Nanobody recognition of a bacterial phosphotyrosine protein phosphatase

A histidine on a helix of this bacterial phosphotyrosine protein phosphatase lies among the aromatic side chains of a nanobody, in a site that also offers acidic residues and a nonpolar patch. All structures and outcomes here reflect a computed picture of the interface, and none was measured at the bench.

Target sequence: MKKVLMVCSGNLDRSPTAAMVLAEMCAPMWVASAGTERWAKNKVTQELLEEADIICVMEDAHHRHIHKQFGPEHASKVVVLDVPDNYVCWDADLVRILKPKIRAALGLPTSQ

Starting nanobody: QWQLVESGGGLVQAGGSLRLSCTASGFTLSRQYVGWYRQTAGNEREWVAFIFRDGATDYADSVKGRFTISRDNAKNTVYLQMNSLKPEDTAVYYCATNRFVRGINYAYWGQGTPVTVSS

Co-folded model of the target and the binder:
């Protein structure tokens, strides 16, 4: 597993939780989290997008945002996890849904 | 196996229209991000258009207002409608998508369909 960037809107709940879940599921070379909103805790940058081998976003709107703001060159590195903005950080239900969504999105085998 | 096949290229006069098709086999395009690219001899492939999973679209500035990307889920096909063609649009056109397997991003390209726009 190479370098993975987890992206949501505010970088408060979904993307930090997703980064932690991936790190526990496997040993990526690097995992980070960022947000698309101007007020995000760690804002998405061109440098983060270039460094990442895989960009996991929570919703289709995040994919469109990256394409619109940063250009087409990152679009093929993006996968959408389909995780709604209904959770707080570290929520047990959020962790539970992230595991299978990350596996499916990245083509990872069931826990072994 | 995942395969993409382009068709619909050919020779057309400037100002004319063509519709390119990208048909998938081995998977469904309905939830796939799909792009159209073009390439002239000696140059890198140039992005032309995208259709996102949710049906939203975007275009390179050079083709905005002239080209339209669309998806027909029943036919498992993505189209590129090319109107008001210019000689500068002459290229081999490719469609592409990608798949993550064991955390590796695999790109899938069609064979390409040549388009020639004459003056």
């Amino acid at each position: 597993m190479k370098k993975v960037l987890m992206v949501c809107s505010g970088n408060l709940d979904r993307s930090p939780t997703a980064a932690m879940v991936l790190a526990e599921m496997c040993a990526p070379m690097w995992v980070a989290s960022a947000g698309t909103e101007r007020w995000a805790k760690n804002k998405v940058t061109q440098e983060l997008l270039e460094e990442a081998d895989i960009i996991c976003v929570m919703e289709d709107a995040h994919h469109r945002h990256i394409h619109k703001q940063f250009g087409p060159e990152h679009a093929s590195k993006v996968v959408v996890l389909d995780v709604p903005d209904n959770y707080v950080c570290w929520d047990a239900d959020l962790v539970r849904i992230l595991k299978p969504k990350i596996r499916a999105a990245l083509g990872l085998p069931t826990s072994q | 196996q995942w395969q993409l096949v382009e068709s619909g290229g050919g020779l057309v006069q400037a100002g004319g229209s063509l519709r390119l098709s990208c048909t998938a086999s081995g998977f469904t395009l309905s939830r796939q991000y799909v792009g159209w690219y073009r390439q002239t001899a000696g140059n890198e492939r140039e992005w032309v258009a995208f259709i996102f999973r949710d049906g939203a679209t975007d275009y390179a500035d050079s083709v905005k207002g002239r080209f339209t990307i669309s998806r027909d889920n029943a036919k498992n096909t993505v189209y590129l409608q090319m109107n008001s063609l210019k000689p500068e649009d002459t290229a081999v056109y490719y469609c592409a998508t990608n798949r993550f397997v064991r955390g590796i991003n695999y790109a899938y390209w069609g064979q390409g369909t040549p388009v020639t726009v004459s003056s």

Residues are numbered sequentially along each chain, without an antibody numbering scheme. The histidine is target H67, and it meets binder W47, F50, F52 and D58. The binder's CDR2 loop also faces target D60, R64 and D82, while CDR3 reaches target I54, V79 and L106. Each design makes one substitution in the best design so far and is compared with it.

1. D58P replaces a CDR2 aspartate that rests against target H67 and hydrogen bonds to it. The result is a large predicted loss, and the starting design stays. The variant cannot be placed reliably on the target. Proline lacks the carboxylate and restricts the backbone, and either change could be responsible.

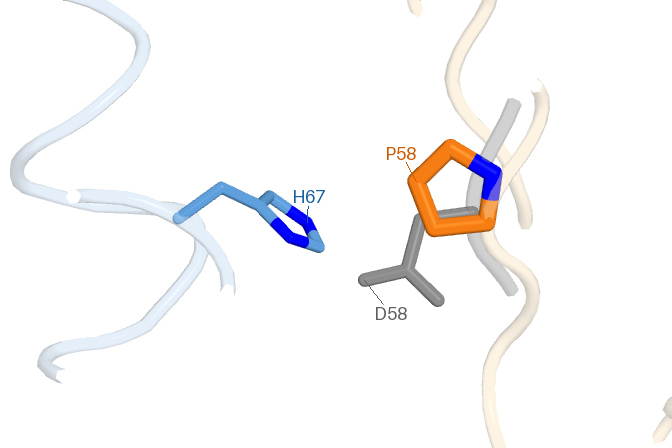
Binder substitution D58P beside target H67, with the old side chain gray, the new one orange and the target blue. Here and below, any dashes link polar atoms that lie close in one sampled model; only those that persist from model to model count as bonds in the text.

2. R53Y exchanges a CDR2 arginine that forms salt bridges with target D60 and D82 and lies against V80. This design is far inferior by the score and is set aside. No dependable binding geometry emerges, plausibly because a neutral ring cannot reproduce arginine's fit between the aspartates.

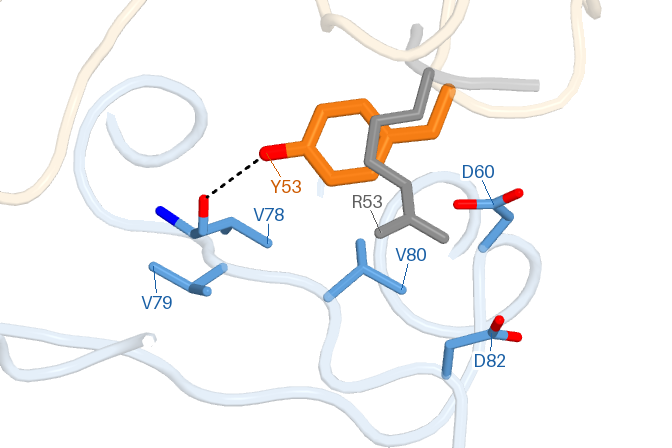
R53Y with target D60, V80 and D82.

3. D54N neutralizes a CDR2 aspartate that pairs with target R64 but also sits near the like charge of target D60. It underperforms badly in silico and is dropped. With its position on the target uncertain, new contacts cannot be assigned. The salt bridge to R64 may be worth more than any relief from repulsion.

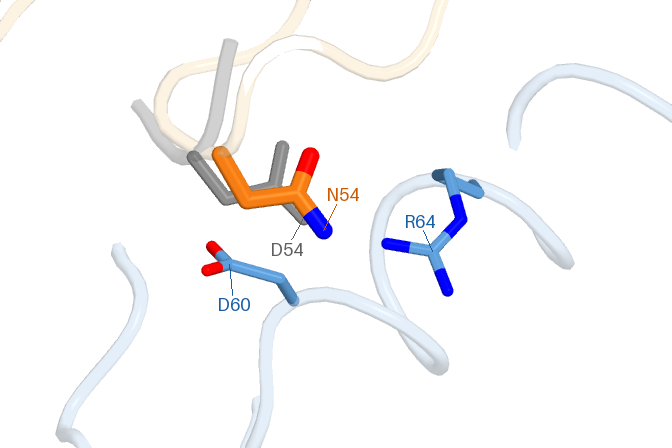
D54N with target D60 and R64.

4. R53I puts a branched hydrocarbon in place of the arginine that spans target D60, V80 and D82. A large predicted loss follows, so arginine remains. The complex has no trustworthy arrangement, which again suggests that the starting design depends on this arginine's interactions.

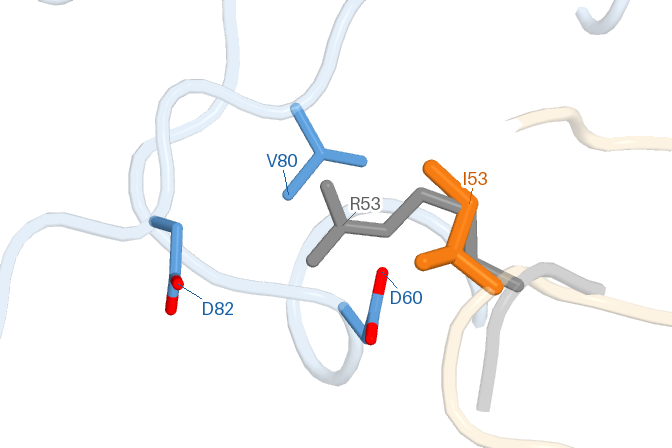
R53I with target D60, V80 and D82.

5. D54H introduces an imidazole where the binder's aspartate touches target D60 and bridges to R64. By the score it is far inferior to the starting design, which stands. Its placement is also unresolved. Histidine and asparagine can both hydrogen bond, so the missing negative charge is a likely common cause.

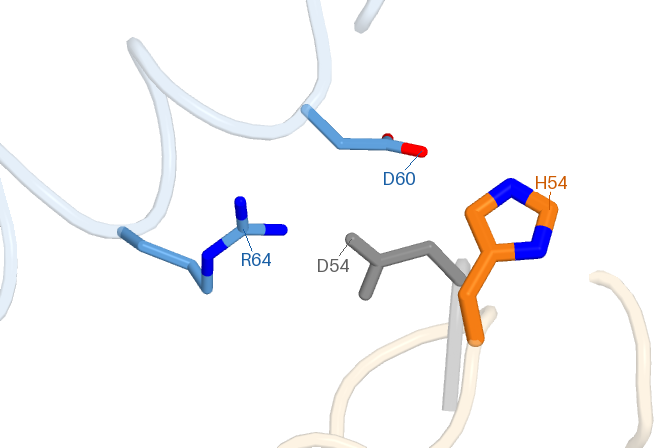
D54H with target D60 and R64.

6. G103L adds a side chain to a CDR3 glycine whose backbone hydrogen bonds to that of target L106. The design outperforms the start in silico and becomes the best design so far. Leucine keeps the bond and settles against target I54, L106 and L108, while binder N98 gains contact with target S76. Covering nonpolar surface that glycine leaves open probably explains the gain.

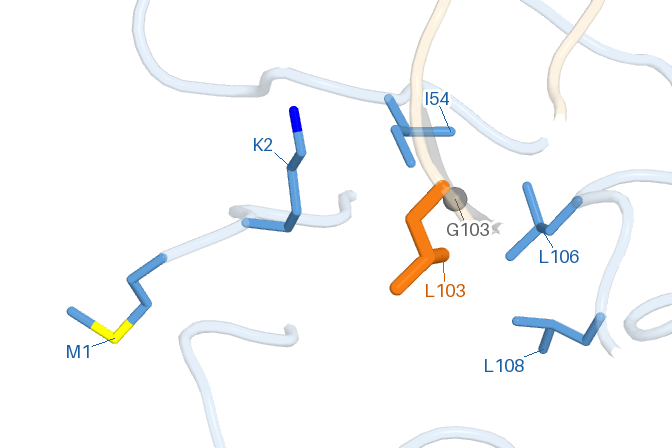
G103L with target I54, L106 and L108.

7. F100Y adds a hydroxyl to the CDR3 ring that lies on target I54, K77, V79 and L106. The score is essentially level, and the substitution is not kept. Tyrosine retains those contacts and hydrogen bonds to the backbone of target D53 and K77, while binder N98 loses its bond to the backbone of target S76. The new bonds may only repay the cost of taking a hydroxyl out of water.

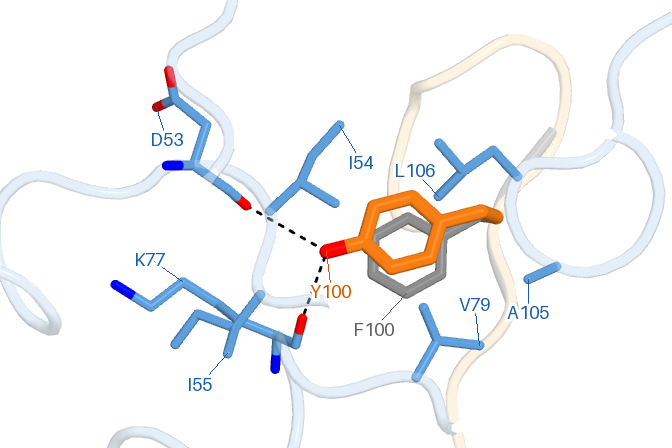
F100Y with target D53, I54, K77, V79 and L106.

8. F100I trades the same phenylalanine, against target I54, K77, V79 and L106, for a smaller aliphatic residue. This is a predicted gain, and it is carried forward with G103L. Isoleucine touches I54, V79 and L106 but leaves K77, and binder N98 again loses its hydrogen bond to target S76. A gain despite lost contacts suggests that the compact, branched shape suits this patch better than a ring.

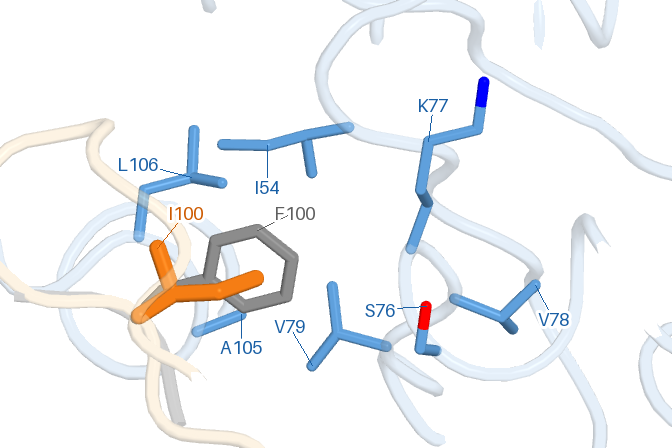
F100I with target I54, K77, V79 and L106.

9. R53Y, now in a binder carrying I100 and L103, removes the arginine that pairs with target D60 and D82 and touches V80. It underperforms the best design so far by a wide margin in silico and is discarded. Tyrosine keeps only the V80 contact, although binder N98 regains its bond to target S76. The ring appears to be a poor partner for the acidic residues.

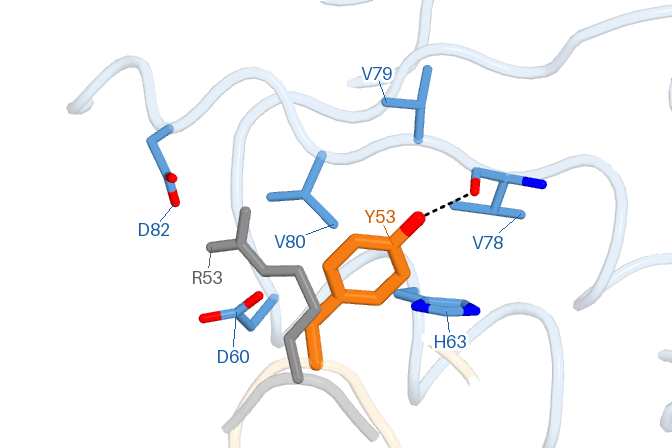
R53Y with target D60, H63, V80 and D82.

10. R102N alters a CDR3 arginine that hydrogen bonds, backbone to backbone, with target L106 and G107. Neither gain nor loss is predicted, and R102 stays. Asparagine makes the same bonds, as expected for an interaction that does not use the side chain.

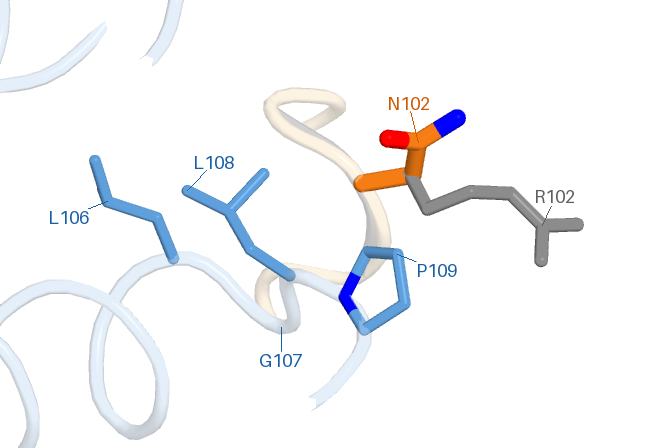
R102N with target L106, G107, L108 and P109.

11. R102L makes that position nonpolar, where the arginine's main chain meets target L106 and G107. This design is comparable in silico and is not adopted. The backbone bonds persist. Since charged, polar and hydrophobic residues fare alike, the side chain seems to contribute little.

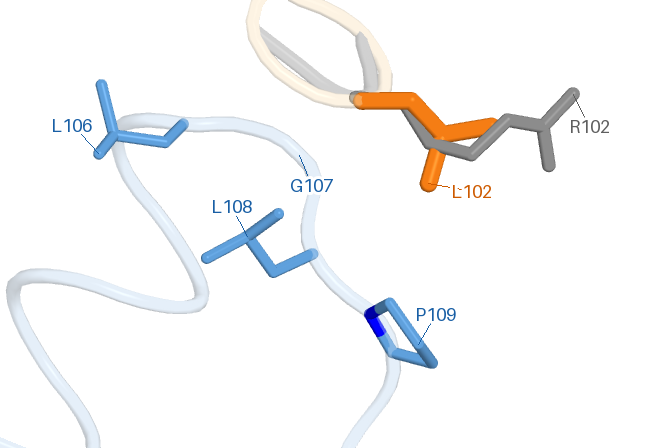
R102L with target L106, G107, L108 and P109.

12. R53I returns to the arginine between target D60, V80 and D82, this time with I100 and L103 in the binder. It is inferior by the score, and the best design so far is unchanged. Isoleucine touches V80 but forms no salt bridges, while binder N98 recovers its bond to target S76. The loss is milder than in design 4, perhaps because the altered CDR3 helps hold the binder in place.

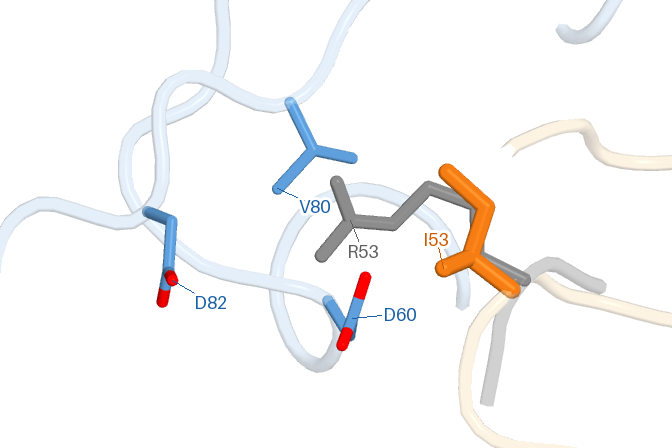
R53I beside target D60, V80 and D82.

13. R31G removes a CDR1 side chain that forms a salt bridge with target D82 in the starting design but now only grazes it. The outcome is a near tie by the score, and R31 is retained. Glycine has no lasting contact with the target, and binder N98 no longer rests on target S76. In this background the arginine appears peripheral.

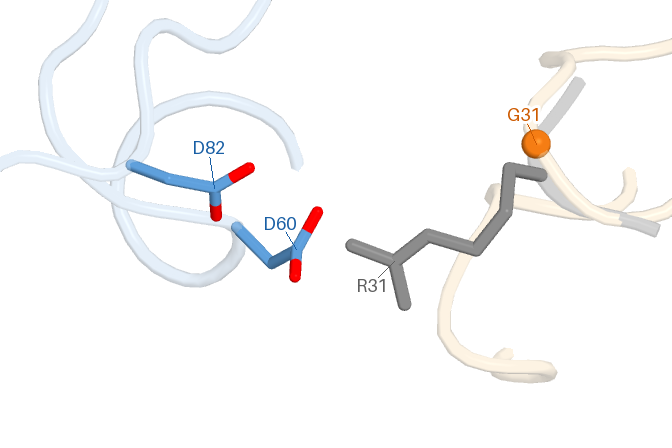
R31G with target D60 and D82.

14. F52N substitutes a small amide for the CDR2 ring that lies across target H63, R64 and H67. The predicted loss is large, so phenylalanine stays. The variant yields no reliable orientation on the target. Asparagine probably cannot supply the broad, flat surface that suits histidine rings and the long side chain of arginine.

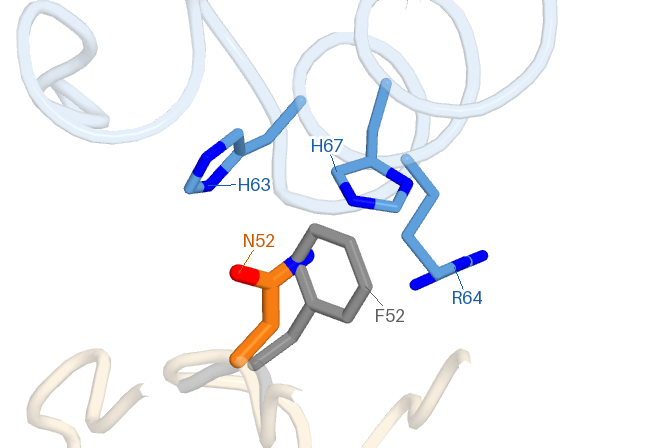
F52N laid onto the earlier design's pose, with target H63, R64 and H67.

15. Y33F takes the hydroxyl off a CDR1 tyrosine that, at this stage, touches only target H63. The design is superior by the score and becomes the best design so far. Phenylalanine keeps H63 and also meets target A75 and S76. Without a polar tip to accommodate, the ring may sit more closely against this surface.

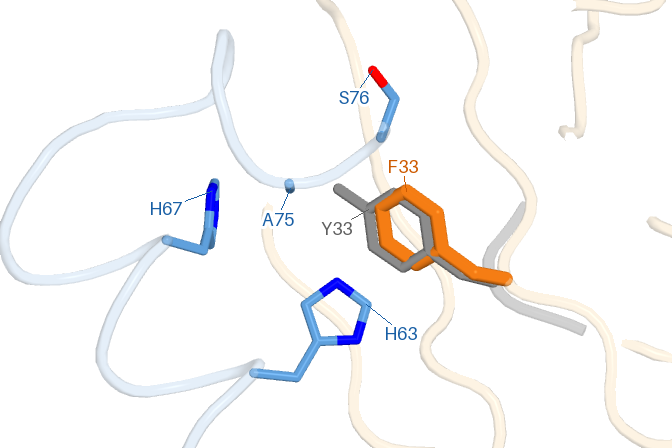
Y33F with target H63, H67, A75 and S76.

16. I100L moves the branch point of the CDR3 side chain that contacts target I54, V79 and L106. It underperforms in silico, and isoleucine is kept. Leucine touches the same residues, and binder L103 even regains a contact with target I54. The contacts do not explain the loss, though a finer difference in shape or backbone preference might.

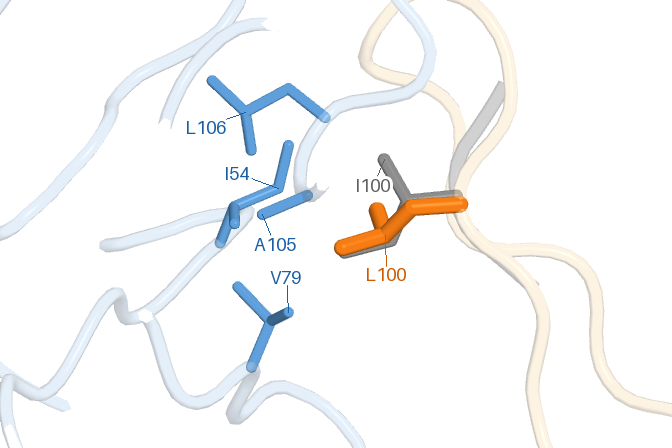
I100L with target I54, V79, A105 and L106.

17. R53K changes the charged group of the residue that bridges target D60 and D82 and leans on V80. A large predicted loss results, and the substitution is dropped. Lysine preserves these interactions, and binder N98 regains its hydrogen bond to target S76. However, binder F33, F50 and N98 lose their packing against target A75, P72 and S76, respectively. Charge alone seems insufficient: arginine's longer reach and planar head may allow pairing without unsettling the rest of the interface.

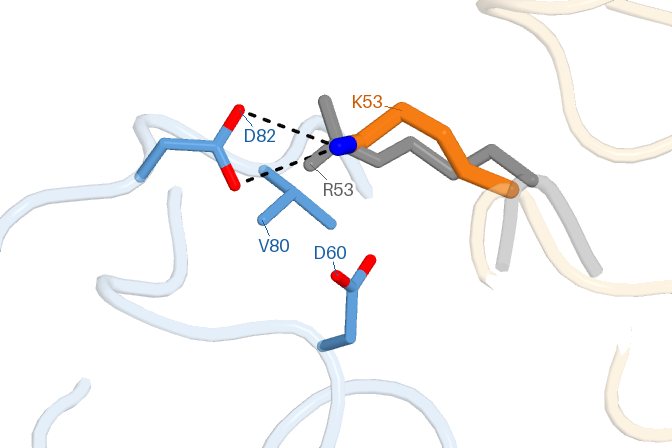
R53K with target D60, V80 and D82.

18. R53P places a small, rigid ring where arginine engages target D60, V80 and D82. The design is inferior by the score, so R53 remains. Proline only brushes target D60 and H63, while binder R31 forms a salt bridge with D60. That partial compensation may be why proline costs less than lysine.

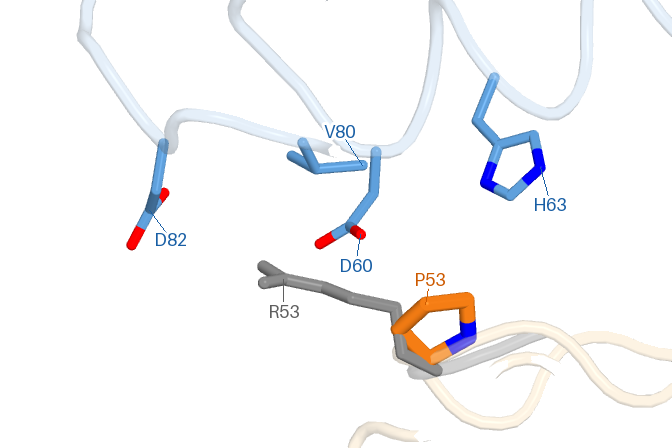
R53P with target D60, H63, V80 and D82.

19. L103F enlarges the CDR3 leucine that lies against target L106 and L108 and shares a backbone hydrogen bond with L106. It performs about equally in silico, and leucine is retained. Phenylalanine preserves these contacts and extends to target K2, V4, L22 and C26. The wider footprint brings no evident benefit, possibly because leucine already covers the most useful surface.

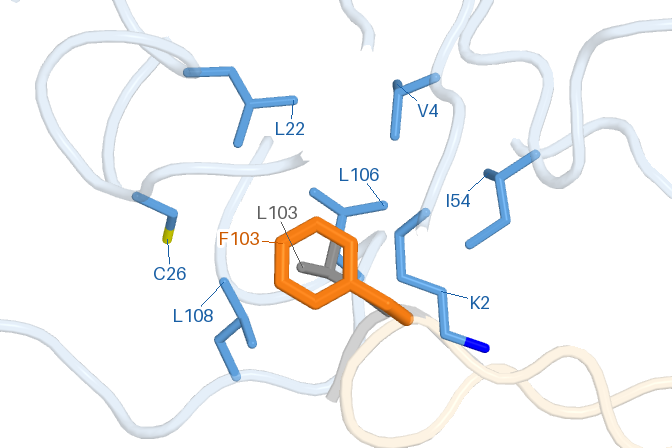
L103F with target K2, V4, L22, C26, L106 and L108.

The best design overall is design 15, which combines Y33F, F100I and G103L. It is far superior to the start by the score, and its interface is predicted with confidence.

Final nanobody: QWQLVESGGGLVQAGGSLRLSCTASGFTLSRQFVGWYRQTAGNEREWVAFIFRDGATDYADSVKGRFTISRDNAKNTVYLQMNSLKPEDTAVYYCATNRIVRLINYAYWGQGTPVTVSS

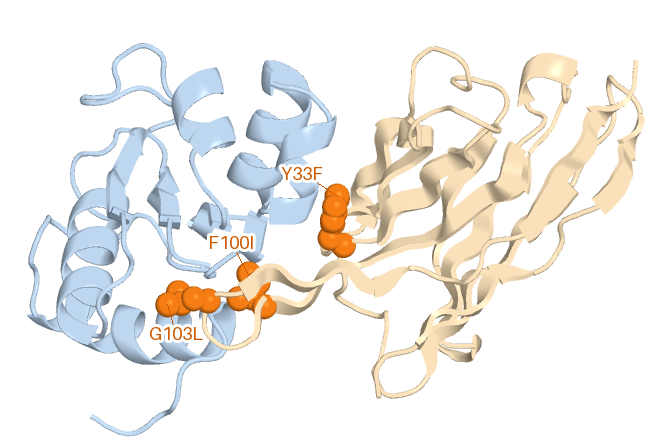
The final complex, with the target pale blue, the binder pale orange and the side chains that differ from the start as orange spheres.

The predictions favor a binder that brings aromatic rings to the target surface around H63 and H67, with specific charged residues alongside. Phenylalanine is preferred to asparagine at binder position 52 and to tyrosine at 33. Binder W47 and F50 share this surface, though neither is varied here. Position 53 calls for arginine itself, facing target D60 and D82, and position 54 for aspartate, facing target R64. Binder D58 hydrogen bonds to target H67 and, in the final design, also pairs with K68.

At the target's nonpolar patch, the predictions favor isoleucine at binder position 100 and a hydrophobic side chain at 103, where leucine is enough. Position 102 contributes through its backbone and tolerates varied side chains, and position 31 accepts glycine. The changes to avoid are replacing R53, even with lysine, neutralizing D54, putting proline at 58, and making position 52 small and polar. Leucine or a ring at 100, and glycine at 103, also give up part of the predicted gain.